Substitutions in an antibody Fv modelled against a Phytophthora infestans RXLR effector

The target is an RXLR effector family protein from Phytophthora infestans: MINATPAYKKTYSAFERLGLKTENGVFGTTALKIWADKVRVLNPANAGSIMLKILLKRFDEFKMARYIEASKFSSQSESIAKDLREALFTKWKNAGIQPSFIKSKLARRPKPPHPHLGGNNDEKIVKAYTNFLQHG

The starting Fv, numbered sequentially along each chain, is: VH: EVQLVESGGGLVQPKGSLKLSCAASGFTFSDWAMNWVRQAPGKGLEWVARITGDMDDYVTYYADSVKDRFTISRDDSQSMLYLQMNNLKTEDTAMYYCVRVYPQYWGQGTSVTVSS VL: DIQMTQSPASLSASVGETVTITCRASGNVGGDVAWFQQKQGKSPQLLVYNNDLANDGVPSRFSGSGSGTQYSLKINSLQPEDFGSYYCQHDGYPSWTFGGGTKLEIK

Folding the sequences together gives this model.
Amino acid sequence: MINATPAYKKTYSAFERLGLKTENGVFGTTALKIWADKVRVLNPANAGSIMLKILLKRFDEFKMARYIEASKFSSQSESIAKDLREALFTKWKNAGIQPSFIKSKLARRPKPPHPHLGGNNDEKIVKAYTNFLQHG
Amino acid sequence: EVQLVESGGGLVQPKGSLKLSCAASGFTFSDWAMNWVRQAPGKGLEWVARITGDMDDYVTYYADSVKDRFTISRDDSQSMLYLQMNNLKTEDTAMYYCVRVYPQYWGQGTSVTVSS
Amino acid sequence: DIQMTQSPASLSASVGETVTITCRASGNVGGDVAWFQQKQGKSPQLLVYNNDLANDGVPSRFSGSGSGTQYSLKINSLQPEDFGSYYCQHDGYPSWTFGGGTKLEIK
């Protein structure tokens, strides 16, 4: 399927060469932005879902949801965050995941170390996903 | 638009086997988790099994009542969902429905009768 | 596993009446409740999802409500086509659980 295509495999190899280790601070990095631009060139129809699938091999999806929410209003990371948020919410919807499940999974992760960067982003994520289910 | 069509039901003896199929159309099948739900004659609805899509690496889940006897699988290239039922019991007698997750679309069902 | 206790098991009502069917969950399901109508010999039809969101094409006389462990389906101004069986569902992840059903019959 997606991870069987030459474009996916090329994109995955490029990600591995970045050497990114943790979710913390990954969004907004020049390395990630350059990689995201390569993904869009190589996979114009499916860039968001391909980026998400590759990132989820390394990073926890619920911690990523917090960083996506914190990053979507940054000028440097807004485009990546929006693409990843749509892909993540679509993944959850298509898996049959409900907002209460998201709430419980977020609550089981340690709070982010910077309170005013998203100490209460969990409620925003759950509300945004609830709205996503209602609109599409 | 979204259509789910089950097939493969029939009469089978206890301890026998049967494989159900569900042909899906009207959506990108590989993106979606799929379920089997059953309803015994005159009874309520019972969830049987789920298989996730490509983004979730095809993880399977089963109700305790069918675990180790039933196997859910899919062929995304043909847009087909399957339920392999082994060691069938009379309590497996039911109408079996193919169901896509959220929003839920239901097929018309295929009937399985397990009788000696 | 969450258990859904649906009541009443059967209900008789006249056309034009308003009826309420309830489901109690064995734990907090956070609004992950769907409601179905099933007519004799047919597959279930989705009425309500996410507690209170009507499915496309469902008449406005059907409404869901509730929170925590207590949920209800209300049918205002019953029509002849509304008689049949109704099921609540906890449509959580990874498994689903259904209420025992309510048979709604014409009085």

None of these binders has been made or tested, and all structures and binding effects are computed predictions.

Heavy-chain p.Asp54Glu/p.Asp56Tyr with light-chain p.Pro94Lys, set against the starting design as reference, is predicted to bind far more weakly. In the reference, CDR-H2 Asp54 and Asp56 form salt bridges with target Lys53 and Lys91, respectively, while Pro94 makes no lasting contact. Tyrosine removes one of those charges, but the variant cannot be placed reliably on the target, so the cause is uncertain.

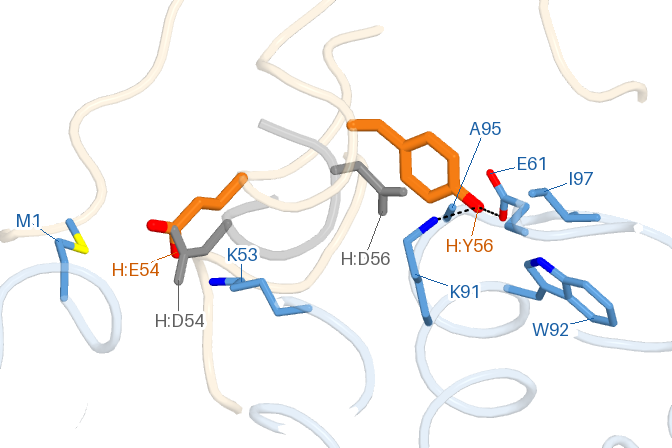
Heavy-chain p.Asp54Glu/p.Asp56Tyr near target Lys53 and Lys91, with old side chains gray, new ones orange and target residues blue. In every panel, a dashed line is a polar contact in that particular model; the text goes by what most predictions agree on, which may be fewer bonds.

The variant with heavy-chain p.Asp56Met/p.Pro103Ile and light-chain p.Tyr93Arg is expected to be a much weaker binder than the reference. Again no dependable complex emerges. Methionine cannot pair with target Lys91, and arginine brings a charge to where Tyr93 lay against hydrophobic target Ile97 and Phe101. Either could be costly; Pro103 only grazed the target.

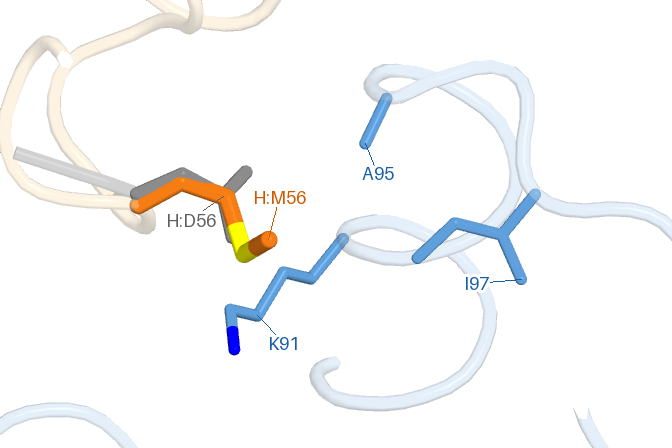
Heavy-chain p.Asp56Met near target Lys91, Ala95 and Ile97.

When light-chain p.Leu53Ile/p.Asp91Leu/p.Tyr93Leu is introduced, predicted binding improves, and this variant becomes the reference. In CDR-L2, Ile53 still meets target Gln134. In CDR-L3, Leu93 still covers target Ile97 and Phe101, while Leu91 exchanges a hydrogen bond to target Gln98 for packing against it. Avoiding a partly buried carboxylate may help, though no substitution is isolated here.

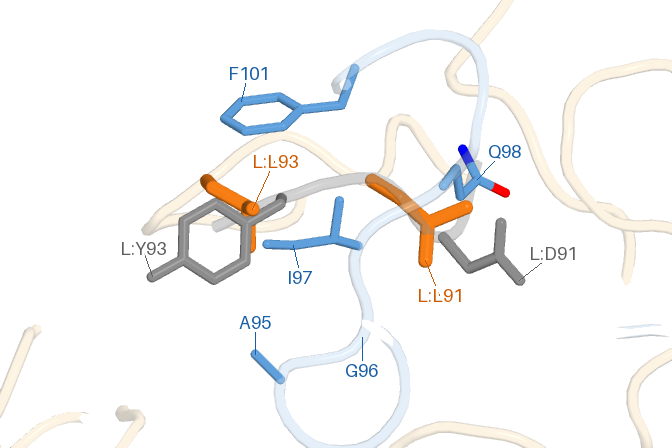
Light-chain p.Asp91Leu/p.Tyr93Leu near target Ile97, Gln98 and Phe101.

Light-chain p.Leu93Tyr improves predicted binding and is carried forward. Both side chains touch target Ile97 and Phe101, but the aromatic ring probably covers that patch better. Heavy-chain Ala33 also regains contact with target Ala95. The previous gain therefore seems to have come despite Leu93.

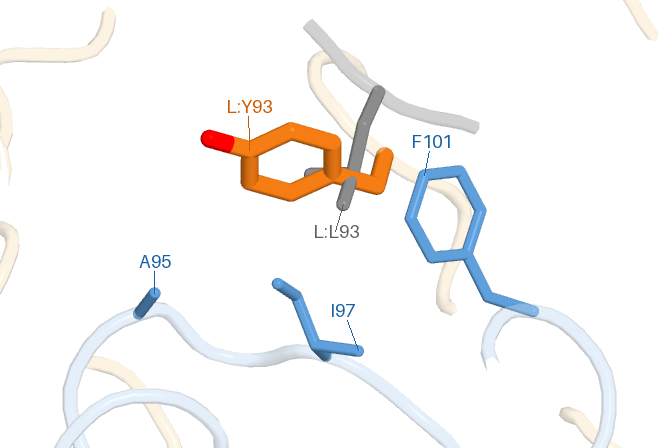
Light-chain p.Leu93Tyr beside target Ile97 and Phe101.

Given heavy-chain p.Asp31Thr/p.Asp56Met/p.Val101Leu/p.Tyr102Phe, the variant is expected to fall far short of the reference. Thr31 loses a backbone hydrogen bond to target Asn94, and Met56 touches target Lys91 without a salt bridge. In CDR-H3, Leu101 keeps target Gly96 but loses Asn94 and Ala95, while Phe102, lacking a hydroxyl, gives up the hydrogen bond to the target Leu133 backbone. The unchanged Asp54 also loses its salt bridge, so the damage looks widely distributed.

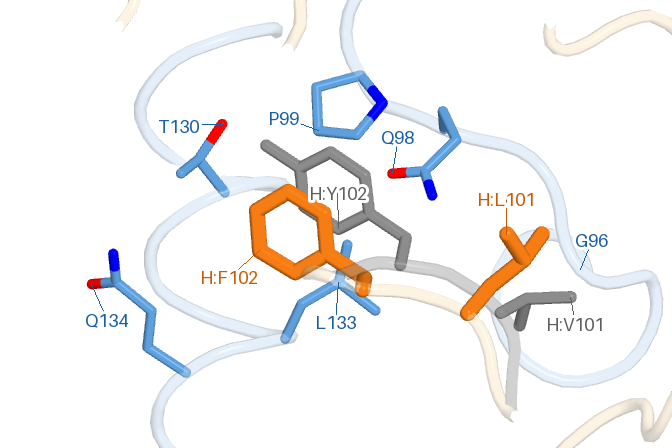
Heavy-chain p.Val101Leu/p.Tyr102Phe near target Gly96, Gln98 and Leu133, with the old binder superposed on the new pose.

Compared with the reference, the light-chain p.Leu91His variant binds more weakly in the model. Histidine lies against target Gln98 as leucine did, and light-chain Ile53 loses touch with target Gln134. The polar ring gains no hydrogen bond here, which may leave its burial uncompensated.

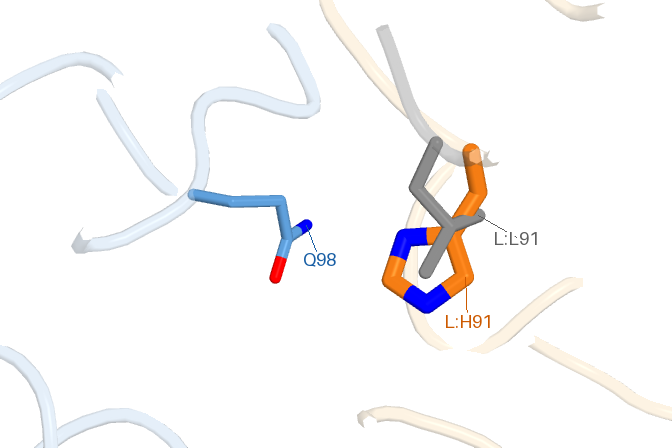
Light-chain p.Leu91His beside target Gln98.

The light-chain p.Ile53Leu variant is about equal to the reference in predicted binding, and Ile53 stays. Either isomer rests against target Gln134. This points to Leu91 as the likely source of the earlier gain from the three light-chain substitutions.

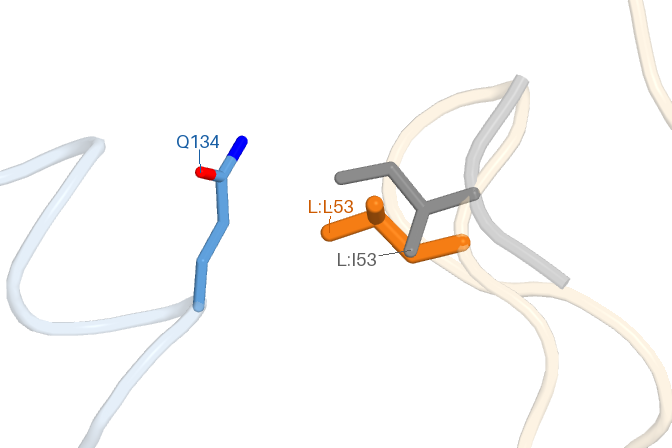
Light-chain p.Ile53Leu beside target Gln134.

When heavy-chain p.Tyr58Ala/p.Tyr102Lys and light-chain p.Asn50Asp enter the reference, predicted binding declines steeply. Tyr58 had touched target Met1, Tyr102 had lain against target Lys93 and Leu133, and Asn50 was marginal. A lysine beside Lys93 could be repelled, but without a trustworthy pose that remains conjecture.

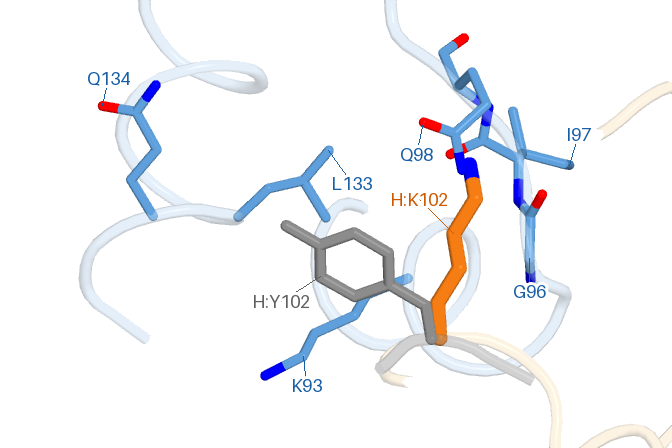
Heavy-chain p.Tyr102Lys near target Lys93 and Leu133, with the variant superposed on the earlier design's pose.

Heavy-chain p.Asp54Trp/p.Pro103Arg with light-chain p.Val29His/p.Leu91His strengthens predicted binding, and this variant becomes the reference. Trp54 gives up the salt bridge to target Lys53 but spreads across Ile2, Ser49 and Lys53, keeping its backbone hydrogen bond to the lysine. Arg103 reaches the target Gln134 backbone, where proline offered no donor. In CDR-L1, His29 makes a backbone hydrogen bond to target Ser100. His91 now hydrogen-bonds to target Gln98, which it failed to do when introduced alone, so its value may depend on its surroundings. The credit belongs to the set.

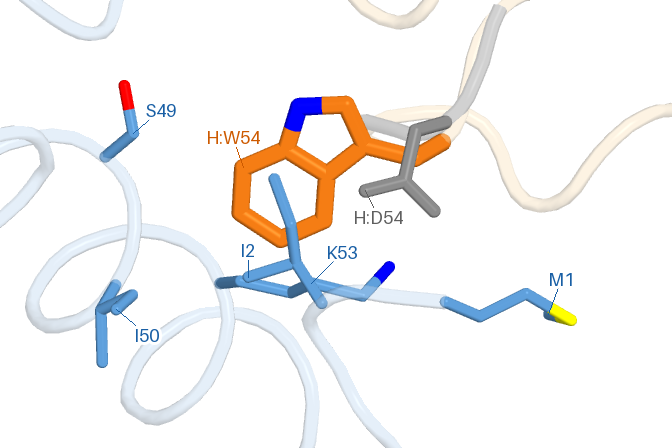
Heavy-chain p.Asp54Trp among target Ile2, Ser49 and Lys53.

Given heavy-chain p.Ala33Val/p.Asp56Glu and light-chain p.His91Leu, the variant is expected to roughly equal the reference, which is retained. Val33 preserves the main-chain hydrogen bond to target Asn94, and Glu56 preserves the salt bridge to target Lys91, suggesting that charge matters more than length there. Leu91 drops the hydrogen bond to target Gln98, and heavy-chain Asp31 and Arg50 lose theirs too, without evident net cost.

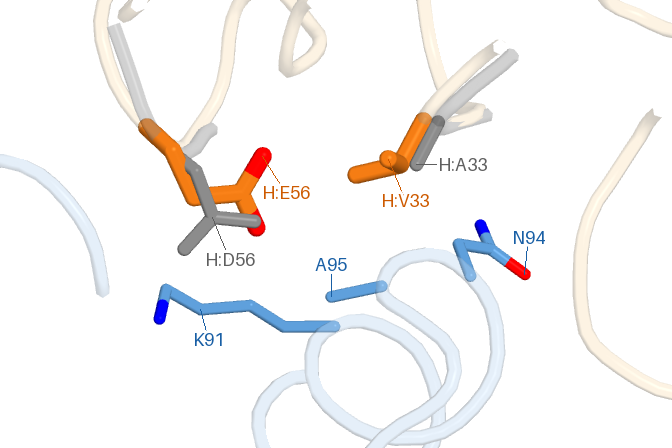
Heavy-chain p.Ala33Val/p.Asp56Glu near target Lys91, Asn94 and Ala95.

Against the reference, heavy-chain p.Asp31Leu/p.Arg50Ser/p.Tyr58Phe/p.Tyr102Arg is predicted to bind more weakly. Leu31, Phe58 and Arg102 keep their predecessors' contacts, but Ser50 seems too short to reach the target Ala95 backbone. That bond also vanished harmlessly in the preceding variant, so it is an incomplete explanation. Placing Arg102 next to target Lys93 may contribute.

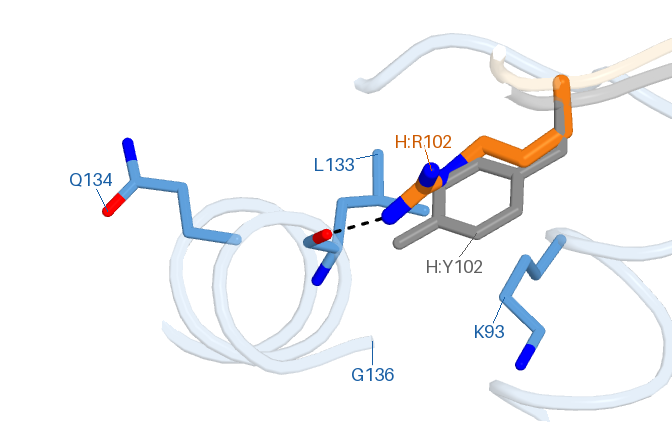
Heavy-chain p.Tyr102Arg near target Lys93 and Leu133.

The variant with heavy-chain p.Tyr58Lys and light-chain p.Asp32Glu/p.Gly92Ser is much like the reference in predicted binding and is not kept. The longer Glu32 retains target Gln98 and Ser100, adding contact with Pro99 and a hydrogen bond to the Ser100 backbone. Meanwhile light-chain His29 loses its bond to Ser100, Lys58 leaves target Met1, and Ser92 makes no lasting contact. Gains and losses may cancel.

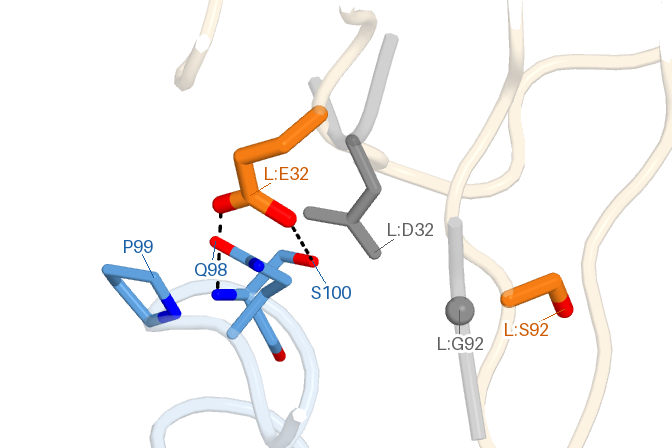
Light-chain p.Asp32Glu/p.Gly92Ser near target Gln98, Pro99 and Ser100.

When heavy-chain p.Asp31Gly/p.Trp54Glu and light-chain p.Gly30Asp are introduced, modelled binding declines. Gly31 loses the backbone hydrogen bond to target Asn94. Glu54 hydrogen-bonds to the target Ile2 backbone but gives up tryptophan's packing with Ser49 and Lys53, and forms no salt bridge. Asp30 gains contacts with target Ser100, Phe101 and Ser104, apparently too little to offset the heavy-chain losses, which include the bond from Arg103 to target Gln134.

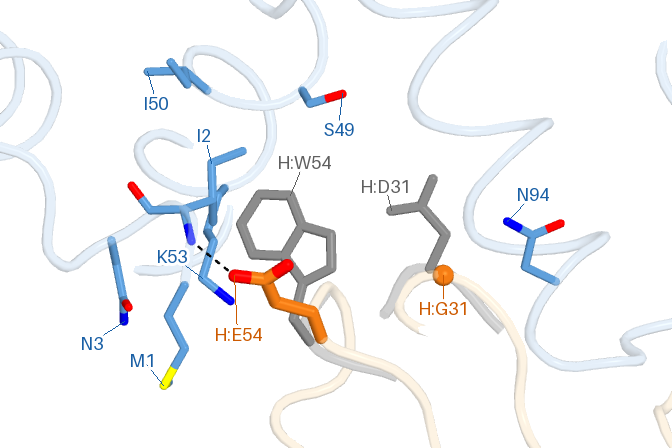
Heavy-chain p.Asp31Gly/p.Trp54Glu near target Ile2, Lys53 and Asn94.

Heavy-chain p.Asp56Val/p.Tyr102Asp with light-chain p.Tyr49Val weakens predicted binding. Val56 touches target Lys91 but cannot pair with its charge. Asp102 loses target Lys93 and Leu133 altogether, so a complementary charge seems no substitute for the ring's reach, and neighbouring Arg103 loses its hydrogen bond. Framework Tyr49 had only brushed target Leu133 and is a less likely cause.

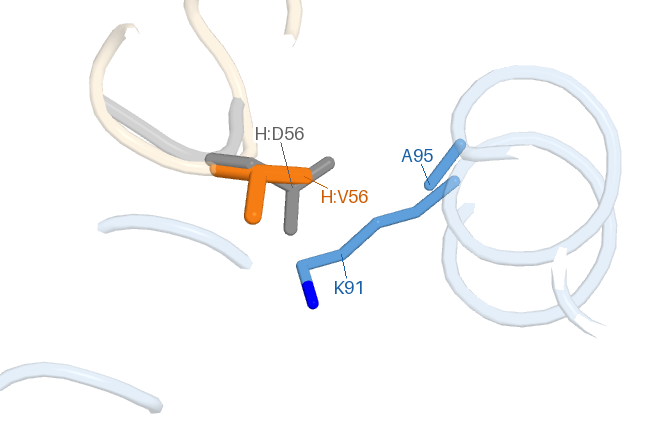
Heavy-chain p.Asp56Val near target Lys91 and Ala95.

Given heavy-chain p.Trp54Asp/p.Arg103Pro and light-chain p.His29Val/p.His91Asp, the variant is expected to fall far below the reference. All four restore starting residues. Asp54 recovers its salt bridge to target Lys53 and Asp91 hydrogen-bonds to target Gln98, but the tryptophan's broad packing is gone, as are the bonds from Arg103 to target Gln134 and His29 to target Ser100. Together, the recovered polar contacts appear to be worth less than what is lost.

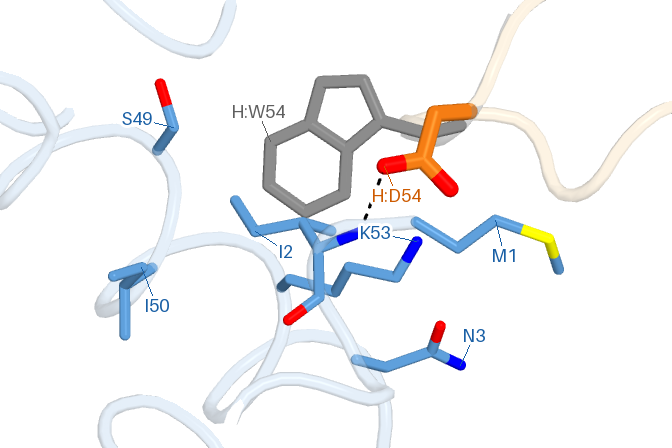
Heavy-chain p.Trp54Asp near target Met1, Ile2 and Lys53.

The heavy-chain p.Tyr58Ser variant and the reference are predicted to bind about equally, so the reference stands. Serine no longer reaches target Met1, suggesting that this contact contributes little and that the earlier collapse with Ala58 owed more to its accompanying substitutions.

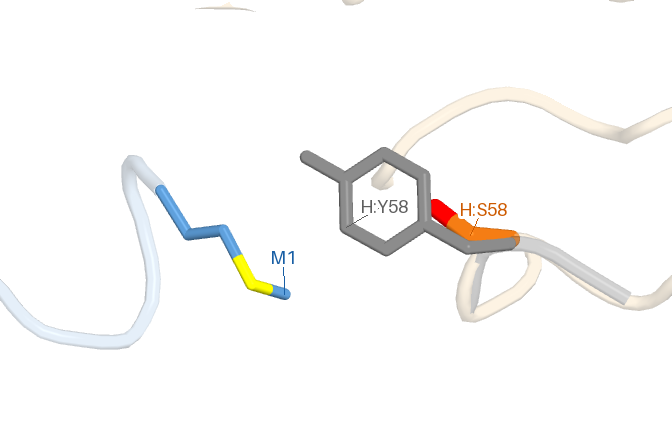
Heavy-chain p.Tyr58Ser near target Met1.

The best design carries heavy-chain p.Asp54Trp/p.Pro103Arg and light-chain p.Val29His/p.Leu53Ile/p.Asp91His. Its interface is modelled with confidence, and it is predicted to bind far better than the starting Fv.

Its sequence is: VH: EVQLVESGGGLVQPKGSLKLSCAASGFTFSDWAMNWVRQAPGKGLEWVARITGWMDDYVTYYADSVKDRFTISRDDSQSMLYLQMNNLKTEDTAMYYCVRVYRQYWGQGTSVTVSS VL: DIQMTQSPASLSASVGETVTITCRASGNHGGDVAWFQQKQGKSPQLLVYNNDIANDGVPSRFSGSGSGTQYSLKINSLQPEDFGSYYCQHHGYPSWTFGGGTKLEIK

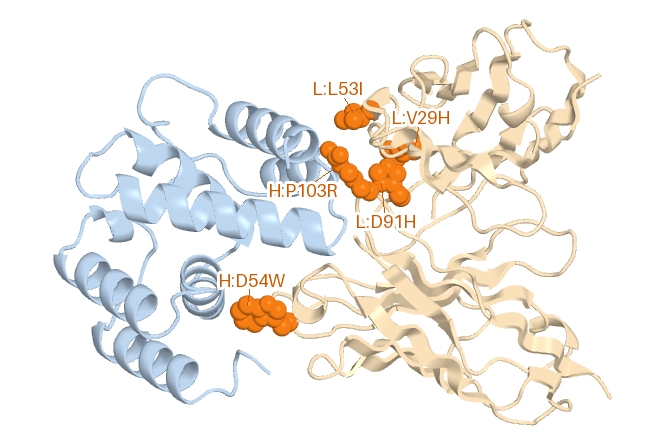
The final complex, with the target pale blue, the binder pale orange and side chains that differ from the start as orange spheres.

The predictions favor a binder that grips the target from Lys91 to Phe101 while also reaching Ile2, Ser49, Lys53, Leu133 and Gln134. On the heavy chain, they favor tryptophan at 54 and methionine at 55 around target Ser49 and Lys53, an acid at 56 for target Lys91, tyrosine at 102 for target Lys93 and Leu133, and arginine at 103 for the target Gln134 backbone. Residues 31 to 33, Arg50 and Val101 hold target Asn94 to Gly96, often through main-chain atoms. These preferences rest on combined substitutions or persistent contacts, so they are tentative.

On the light chain, the clearest preference is tyrosine over leucine at 93, against target Ile97 and Phe101. Position 91 favors leucine, or histidine when it can hydrogen-bond to target Gln98, over aspartate, while His29 and an acid at 32 engage target Ser100. Light-chain 53 accepts leucine or isoleucine, and heavy-chain 58 tolerates losing its ring. The changes to avoid are removing the charge at heavy-chain 56, replacing heavy-chain Tyr102 and exchanging heavy-chain Trp54 for an acid, since every variant containing one of them is predicted to bind more weakly.